# Fitting a helical minibinder to a STAS domain

A tyrosine stands out on one helix of the target, a STAS domain-containing protein from Actinomycetota, offering both a ring to pack against and a hydroxyl for hydrogen bonding. Beside it lies a leucine-rich helix.

Target sequence: MNVIESAIGGVPLVVVEGDLDYSSKQEARDAVGEIFQGPFPPTSLLFDLTDCTFLDSGGLGVLLYALAQLPDHGWLGIIGASAGTNRVLTYTGFLDHERVRFFSSRSDAAATLAREKKLLQTRDRERMK

Starting minibinder, 63 residues: MSARERRRLIREKELEDILGDLRNIFKMWEKARSEGDEEEAEEIEELYLEFVDYYEEVEGEPD

The two are predicted to dock like this:
Amino acid sequence: MNVIESAIGGVPLVVVEGDLDYSSKQEARDAVGEIFQGPFPPTSLLFDLTDCTFLDSGGLGVLLYALAQLPDHGWLGIIGASAGTNRVLTYTGFLDHERVRFFSSRSDAAATLAREKKLLQTRDRERMK
Amino acid sequence: MSARERRRLIREKELEDILGDLRNIFKMWEKARSEGDEEEAEEIEELYLEFVDYYEEVEGEPD
Repeated sequence: MNVIESAIGGVPLVVVEGDLDYSSKQEARDAVGEIFQGPFPPTSLLFDLTDCTFLDSGGLGVLLYALAQLPDHGWLGIIGASAGTNRVLTYTGFLDHERVRFFSSRSDAAATLAREKKLLQTRDRERMK
Repeated sequence: MSARERRRLIREKELEDILGDLRNIFKMWEKARSEGDEEEAEEIEELYLEFVDYYEEVEGEPD
């Protein structure tokens, strides 16, 4: 399992490659902890699970940890994933949480965040074509 | 109805019941967390994750 840190639209991104499970969860949890222990902890966080091959209750614990670190007005975004991973996130009710967002791809996430930024600026009235 | 089909229907009902429990436990977790009751939230999280394991065990049983 590999954990890679990046960003989309100013929102920190944790990329998971391989299994996110009981045996691998600590590395992912440490990455989340480092993000929130910095001088400017984010209000929102993205997990890219596109290349996550397996998710169990251990891995869900990491996602719950991340959700708990975020403020009430923030959100946790999930990008991906395989059909098996999405099945787990769906039946557990995780994707139904009001502070959890789902994106089909990194480009979907980027486009969505860009539109929201334009709406907040109120002066940008052009829509993406 | 065959015995195999009957077992499948029973298992599907059990899985639906576990799904309902998972969603209720998740709501309990968020409530405890939002009220600042960290000890209760940790206990509920453990229960939630145990039910995820239980769901996977039942769902993964051979026909």

All structures here are computed, and every statement about binding is a prediction drawn from a modeled interface, not a measurement.

The tyrosine is target Tyr91, and both binder helices reach it. Each step changes the reference, meaning the best design so far. Changed residues always belong to the binder, and the partners they touch belong to the target.

## Tyr91 and the leucine-rich helix

Step 1 puts histidine in place of Leu22, which rests on target Tyr91, and glutamine in place of Glu59, which grazes Arg87. The variant scores below the reference. It has no reliable pose; a polar ring may suit the tyrosine less than leucine does, but the two changes cannot be separated.

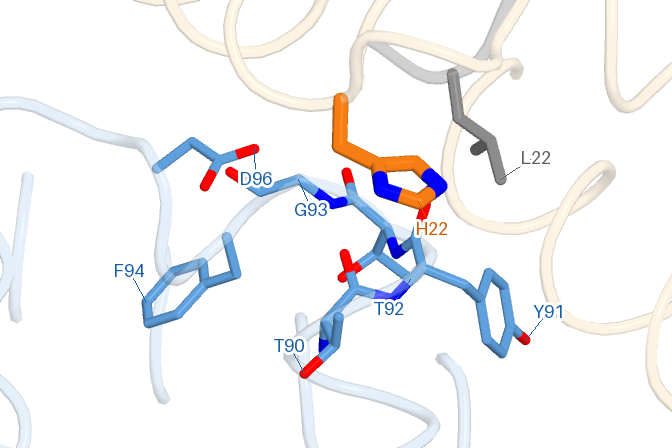
Histidine (orange) in place of Leu22 (gray), overlaid on the earlier pose, with target residues including Tyr91 and Thr92 in blue. Only one of the repeated predictions is pictured each time, with dashes for its possible hydrogen bonds; some don't hold up in repeat predictions, and the text doesn't count them.

Step 2 tries lysine in place of Arg33, which touches target Ala68 and pairs with Asp72, and arginine in place of Leu49, which sits against Ser57, Leu60, Gly61 and Leu64. Predicted binding falls sharply, and the binder cannot be placed with confidence. Burying a long, charged side chain on that largely nonpolar patch is the likelier cause.

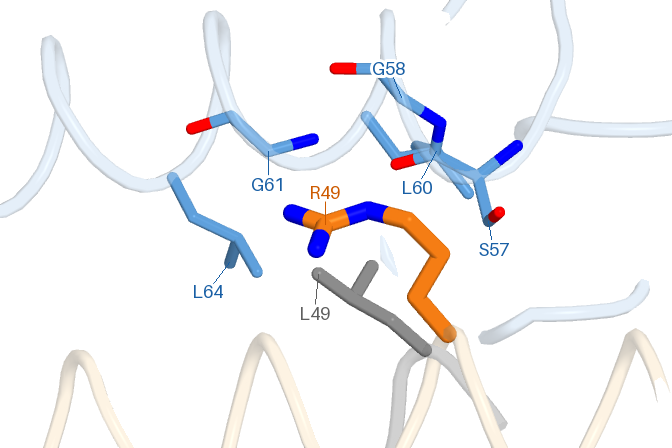
Arginine in place of Leu49, overlaid on the earlier pose beside target Ser57, Leu60, Gly61 and Leu64.

Step 3 combines phenylalanine in place of Leu49, on the same patch, with alanine in place of Val52, which meets target Ser57, Leu60 and Thr92. The pair greatly underperforms in silico and yields no dependable pose. The ring may crowd the helix at target Gly61, the alanine may leave a gap, or both.

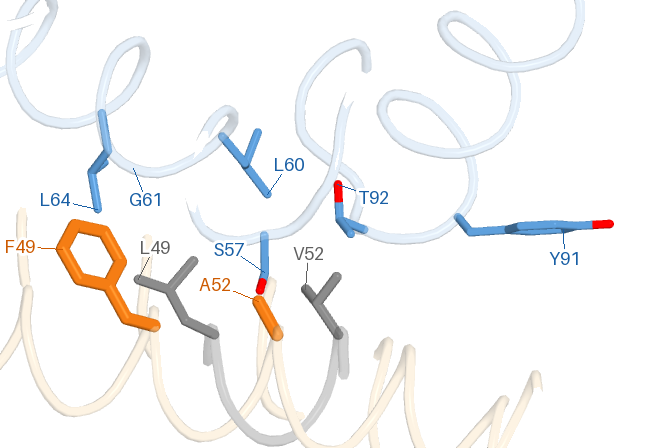
Phenylalanine in place of Leu49 and alanine in place of Val52, near target Ser57, Leu60, Gly61 and Thr92.

Step 4 introduces serine in place of Glu30, which hydrogen-bonds to target His97 and pairs with Arg99, and phenylalanine in place of Glu45, which lies against Leu64. Together they are expected to reduce affinity severely. With no trustworthy pose, lost polar contacts cannot be told apart from a poorly fitting ring.

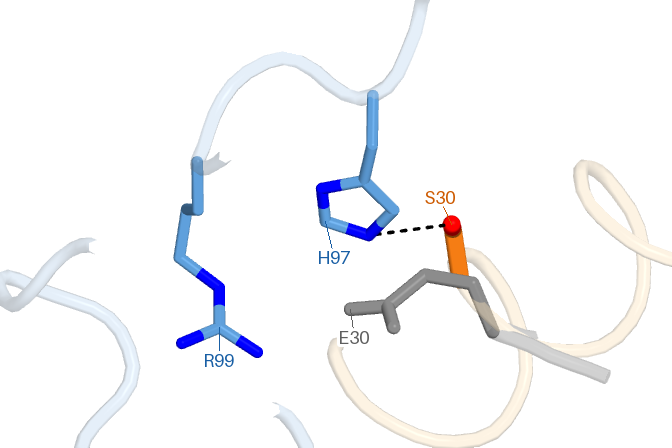
Serine in place of Glu30, beside target His97 and Arg99.

Step 5 makes one change, phenylalanine in place of Trp29, whose indole spans target Leu64, Leu67 and Ala68. It scores far below the reference, and the binding mode becomes uncertain. Aromatic character alone seems insufficient, probably because the smaller ring cannot cover the same surface.

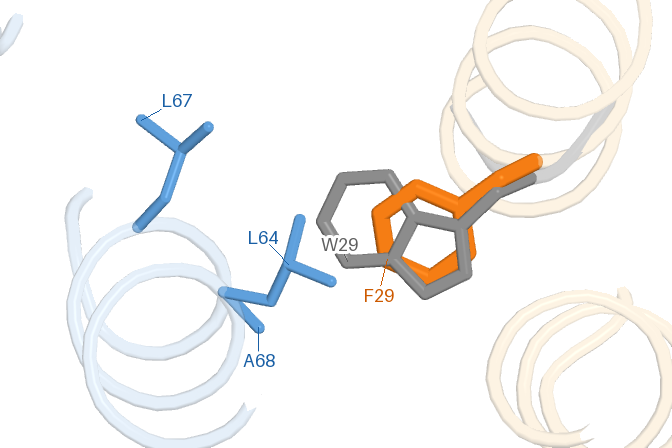
Phenylalanine in place of Trp29, facing target Leu64, Leu67 and Ala68.

## The periphery and the Asp72 edge

Step 6 puts alanine in place of Glu38, a residue of the binder's second helix with no lasting target contact. The change is predicted to boost binding greatly, and this variant becomes the reference. Ala38 has no steady partner either, so contacts do not explain the gain. Alanine may stabilize the helix or ease repulsion in a very acidic stretch of the binder.

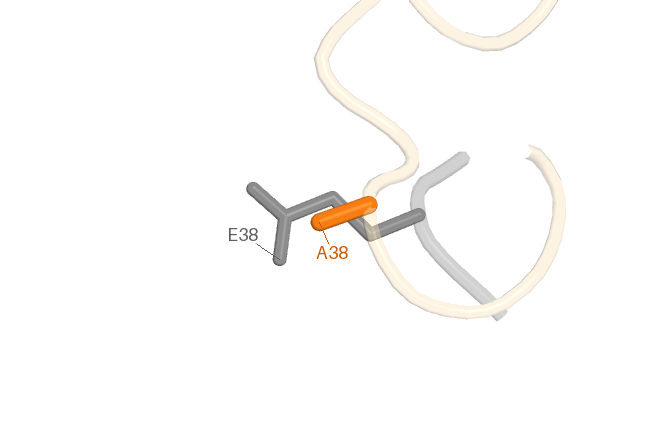
Alanine in place of Glu38, with no target residue near enough to draw.

Step 7 tests glutamine in place of Arg33, the partner of target Ala68 and Asp72, with phenylalanine in place of Glu45, next to Leu64. The result falls far below the new reference and has no reliable pose. Phe45 is shared with step 4, which casts suspicion on it without isolating it.

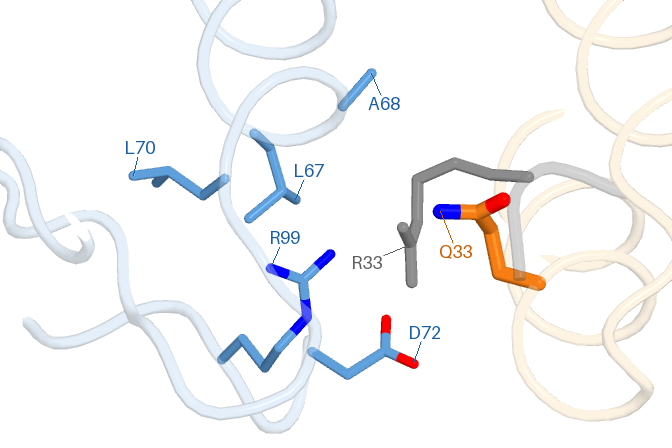
Glutamine in place of Arg33, near target Ala68, Asp72 and Arg99.

## Around Leu64 and Gly93

Step 8 places leucine in place of Phe26, which nestles among target Leu64, Gly93, Phe94 and His97. This is expected to reduce affinity. Leu26 only brushes Leu64, Thr92, Gly93 and Phe94, suggesting that it underfills the site. Other contacts shift too: binder Leu22 moves from target Tyr91 to Thr92, and binder Glu56 loses its salt bridge to target Arg87.

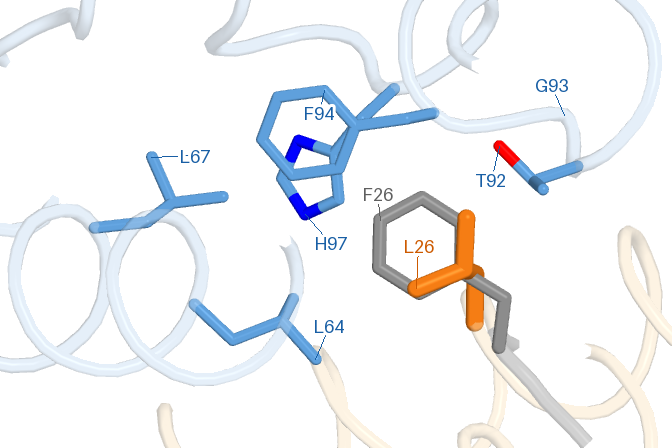
Leucine in place of Phe26, among target Leu64, Gly93, Phe94 and His97.

Step 9 uses tryptophan in place of Arg23, which bonds to the backbone of target Thr90 and pairs with Asp96, and arginine in place of Glu45, beside Leu64. The design underperforms badly in silico, with no convincing pose. Tryptophan cannot keep the salt bridge, though the charge reversal at binder position 45 may also matter.

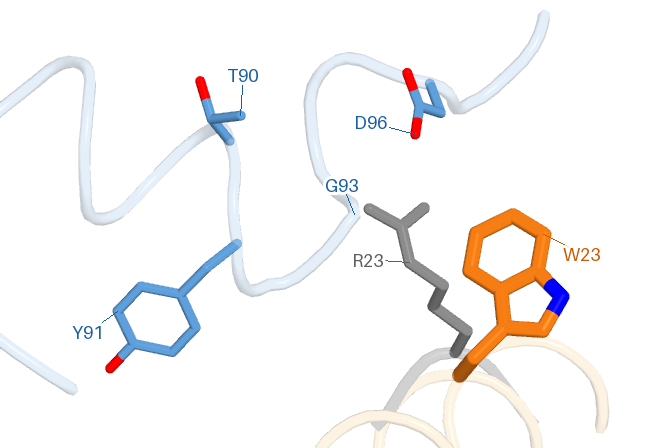
Tryptophan in place of Arg23, overlaid on the earlier pose near target Thr90, Gly93 and Asp96.

Step 10 brings isoleucine in place of Glu45, again at target Leu64, and alanine in place of Leu49, which in this reference covers Ser57, Leu60 and Gly61. Binding is predicted to diminish steeply, and the pose is unresolved. A methyl group plausibly leaves the leucine's space empty, although isoleucine may contribute.

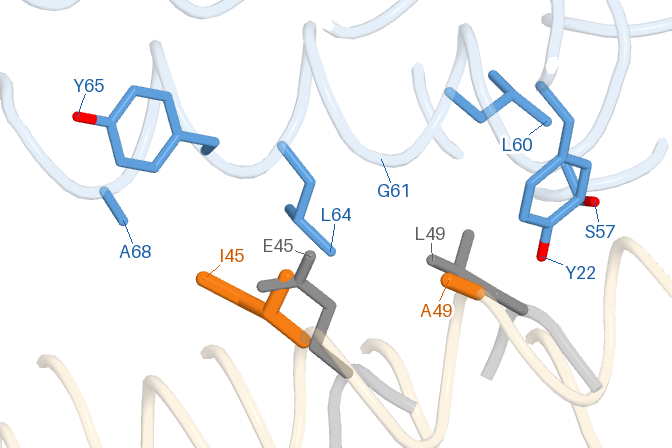
Alanine in place of Leu49 and isoleucine in place of Glu45, near target Ser57, Leu60, Gly61 and Leu64.

Step 11 joins arginine in place of Leu49, over that same patch, to alanine in place of Val52, which touches target Ser57 and Thr92. It scores far below the reference and cannot be positioned reliably. As in steps 2, 3 and 10, removing Leu49 accompanies a large loss, which suggests a need for its size and nonpolar character.

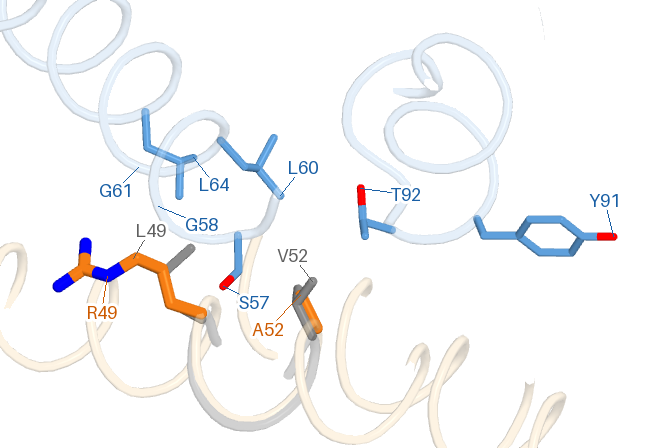
Arginine in place of Leu49 and alanine in place of Val52, facing target Ser57, Leu60, Gly61 and Thr92.

Step 12 takes leucine in place of Arg23, the partner of target Thr90 and Asp96, and phenylalanine in place of Trp29, which covers Leu64, Leu67 and Ala68. Expected affinity drops heavily, and no firm pose emerges. Phe29 alone was costly in step 5, so little can be inferred about Leu23.

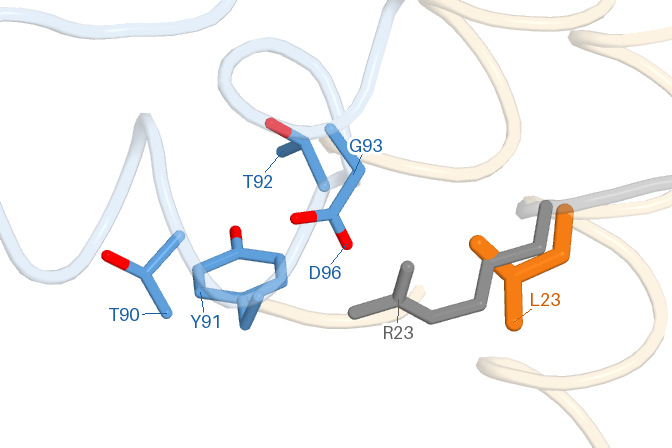
Leucine in place of Arg23, overlaid on the earlier pose near target Thr90, Gly93 and Asp96.

## The polar rim and the outer surface

Step 13 puts threonine in place of Glu59, which in this reference forms a salt bridge with target Arg87. The variant scores far lower and lacks a dependable pose. The lost charge need not be the cause, since threonine's branched side chain may itself disturb the end of the helix.

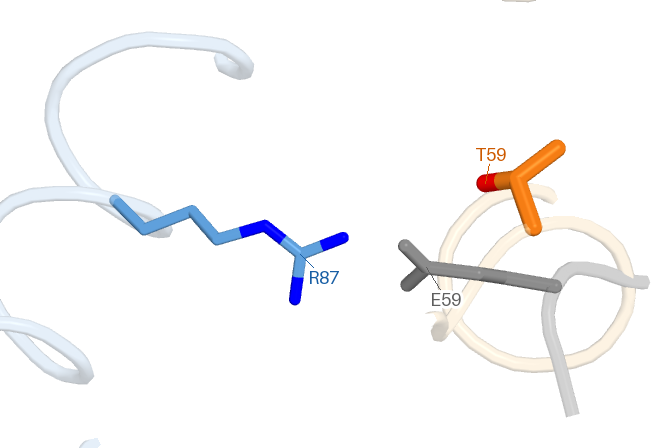
Threonine in place of Glu59, beside target Arg87.

Step 14 pairs aspartate in place of Leu19, which leans on target Tyr91, with lysine in place of Arg33, at Ala68 and Asp72. Predicted binding is essentially unchanged, and the reference stays. Asp19 still touches Tyr91, Lys33 keeps the arginine's contacts, and binder Leu22 gains one with target Thr92. Both positions appear tolerant, which points to Arg49 as the trouble in step 2.

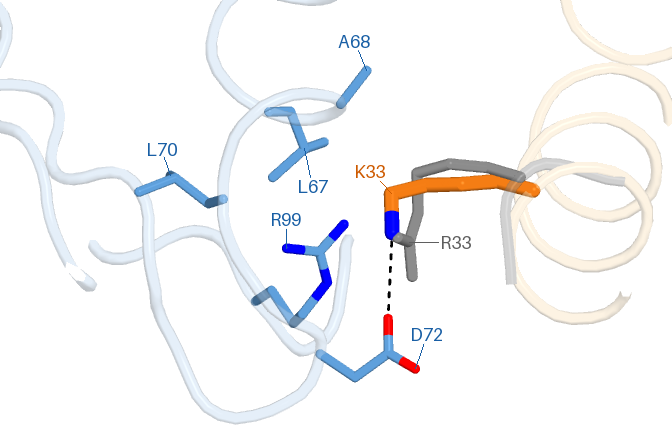
Lysine in place of Arg33, near target Ala68, Asp72 and Arg99.

Step 15 tries methionine in place of Trp29, on target Leu64, Leu67 and Ala68, and histidine in place of Val52, between Ser57 and Thr92. It underperforms by a wide margin in silico, leaving the pose in doubt. Methionine lacks the indole's broad face and histidine is bulkier and more polar than valine, so either could be responsible.

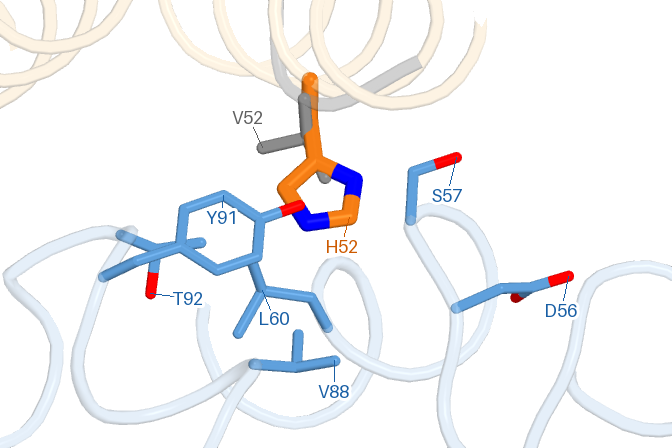
Histidine in place of Val52, overlaid on the earlier pose near target Ser57, Leu60 and Thr92.

Step 16 introduces aspartate in place of Glu30, which engages target His97 and Arg99 but lies near the like-charged Asp72, and alanine in place of Glu59, the partner of Arg87. The pair is expected to enhance affinity, and both changes enter the reference. Asp30 keeps the His97 contacts while losing both the Arg99 salt bridge and the closeness to Asp72, and Ala59 makes no steady contact. Less repulsion or a more stable helix may explain the gain. The Glu59 salt bridge is evidently dispensable here.

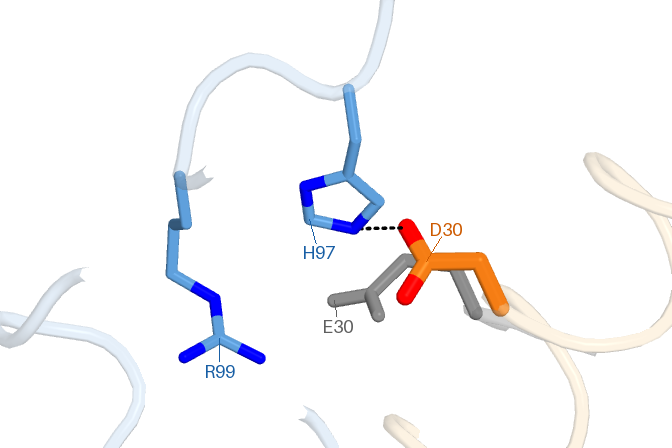
Aspartate in place of Glu30, beside target His97 and Arg99.

Step 17 combines alanine in place of Leu19, on target Tyr91, with serine in place of Asp30, at His97. The design scores above the reference and replaces it. Ala19 still meets Tyr91, and Ser30 keeps the hydrogen bond. Binder Leu22 also reaches target Thr92, while binder Arg33 trades its Asp72 salt bridge for a bond to the Ala68 backbone and escapes the like charge of Arg99. Smaller side chains may let the helix settle better, though neither change is isolated. Serine's acceptability here further implicates Phe45 in step 4.

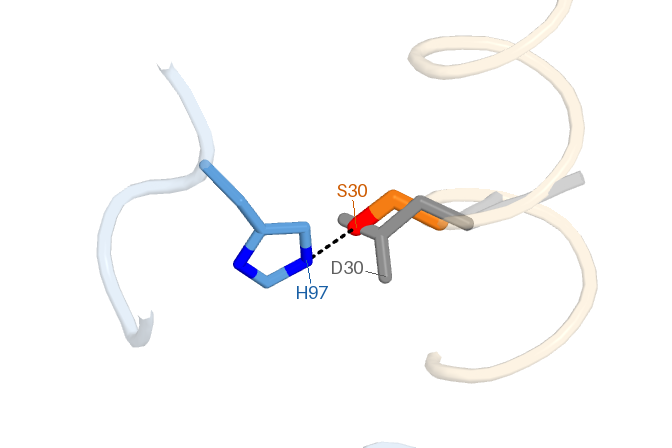
Serine in place of Asp30, beside target His97.

Step 18 puts alanine in place of Leu47, which has no persistent target contact. The variant scores level with the reference and is not carried forward. Ala47 also lacks a steady partner, consistent with a position outside the interface.

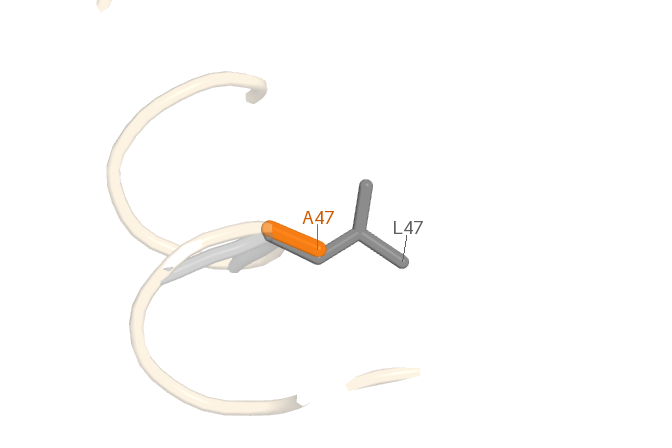
Alanine in place of Leu47, with no target residue near enough to draw.

## The whole interface

The best design comes from step 17. It carries Ala19, Ser30, Ala38 and Ala59, scores far above the start, and has a confidently predicted interface.

Final sequence: MSARERRRLIREKELEDIAGDLRNIFKMWSKARSEGDAEEAEEIEELYLEFVDYYEEVAGEPD

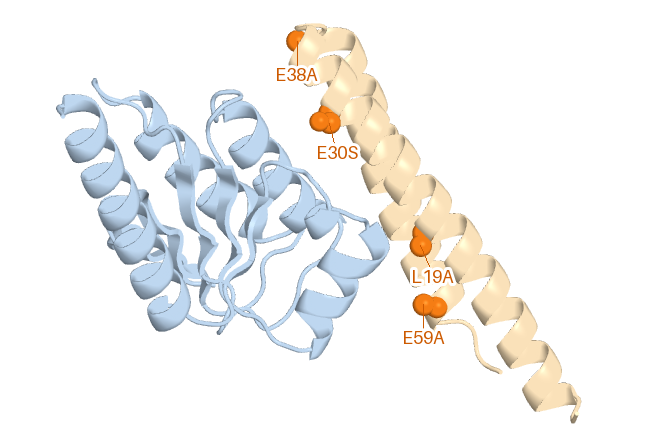
The final complex, with the target pale blue, the binder pale orange and side chains that differ from the start as orange spheres.

The predictions favor a binder with a closely fitted nonpolar core. Single changes support a broad Trp29 across target Leu64, Leu67 and Ala68, and an aromatic Phe26 against target Gly93 and Phe94. Paired changes suggest keeping the aliphatic Leu49 and Val52 near target Ser57. Binder Leu22, Tyr48, Tyr55 and Glu56 surround target Tyr91 and Thr92, binder Arg23 touches target Gly93, and binder Asp53 bonds to target Ser57, although none of these is tested alone.

At the binder's edges, the predictions favor small side chains: a short hydrogen-bonding residue at position 30 for target His97, and alanine at 19, 38 and 59. Salt bridges at positions 30, 33 and 59 appear optional. The modeled results argue against shrinking the core aromatics or placing threonine at 59 and, less directly, against charge or a different size at 49 and against replacing Glu45 with a bulky nonpolar or positive residue.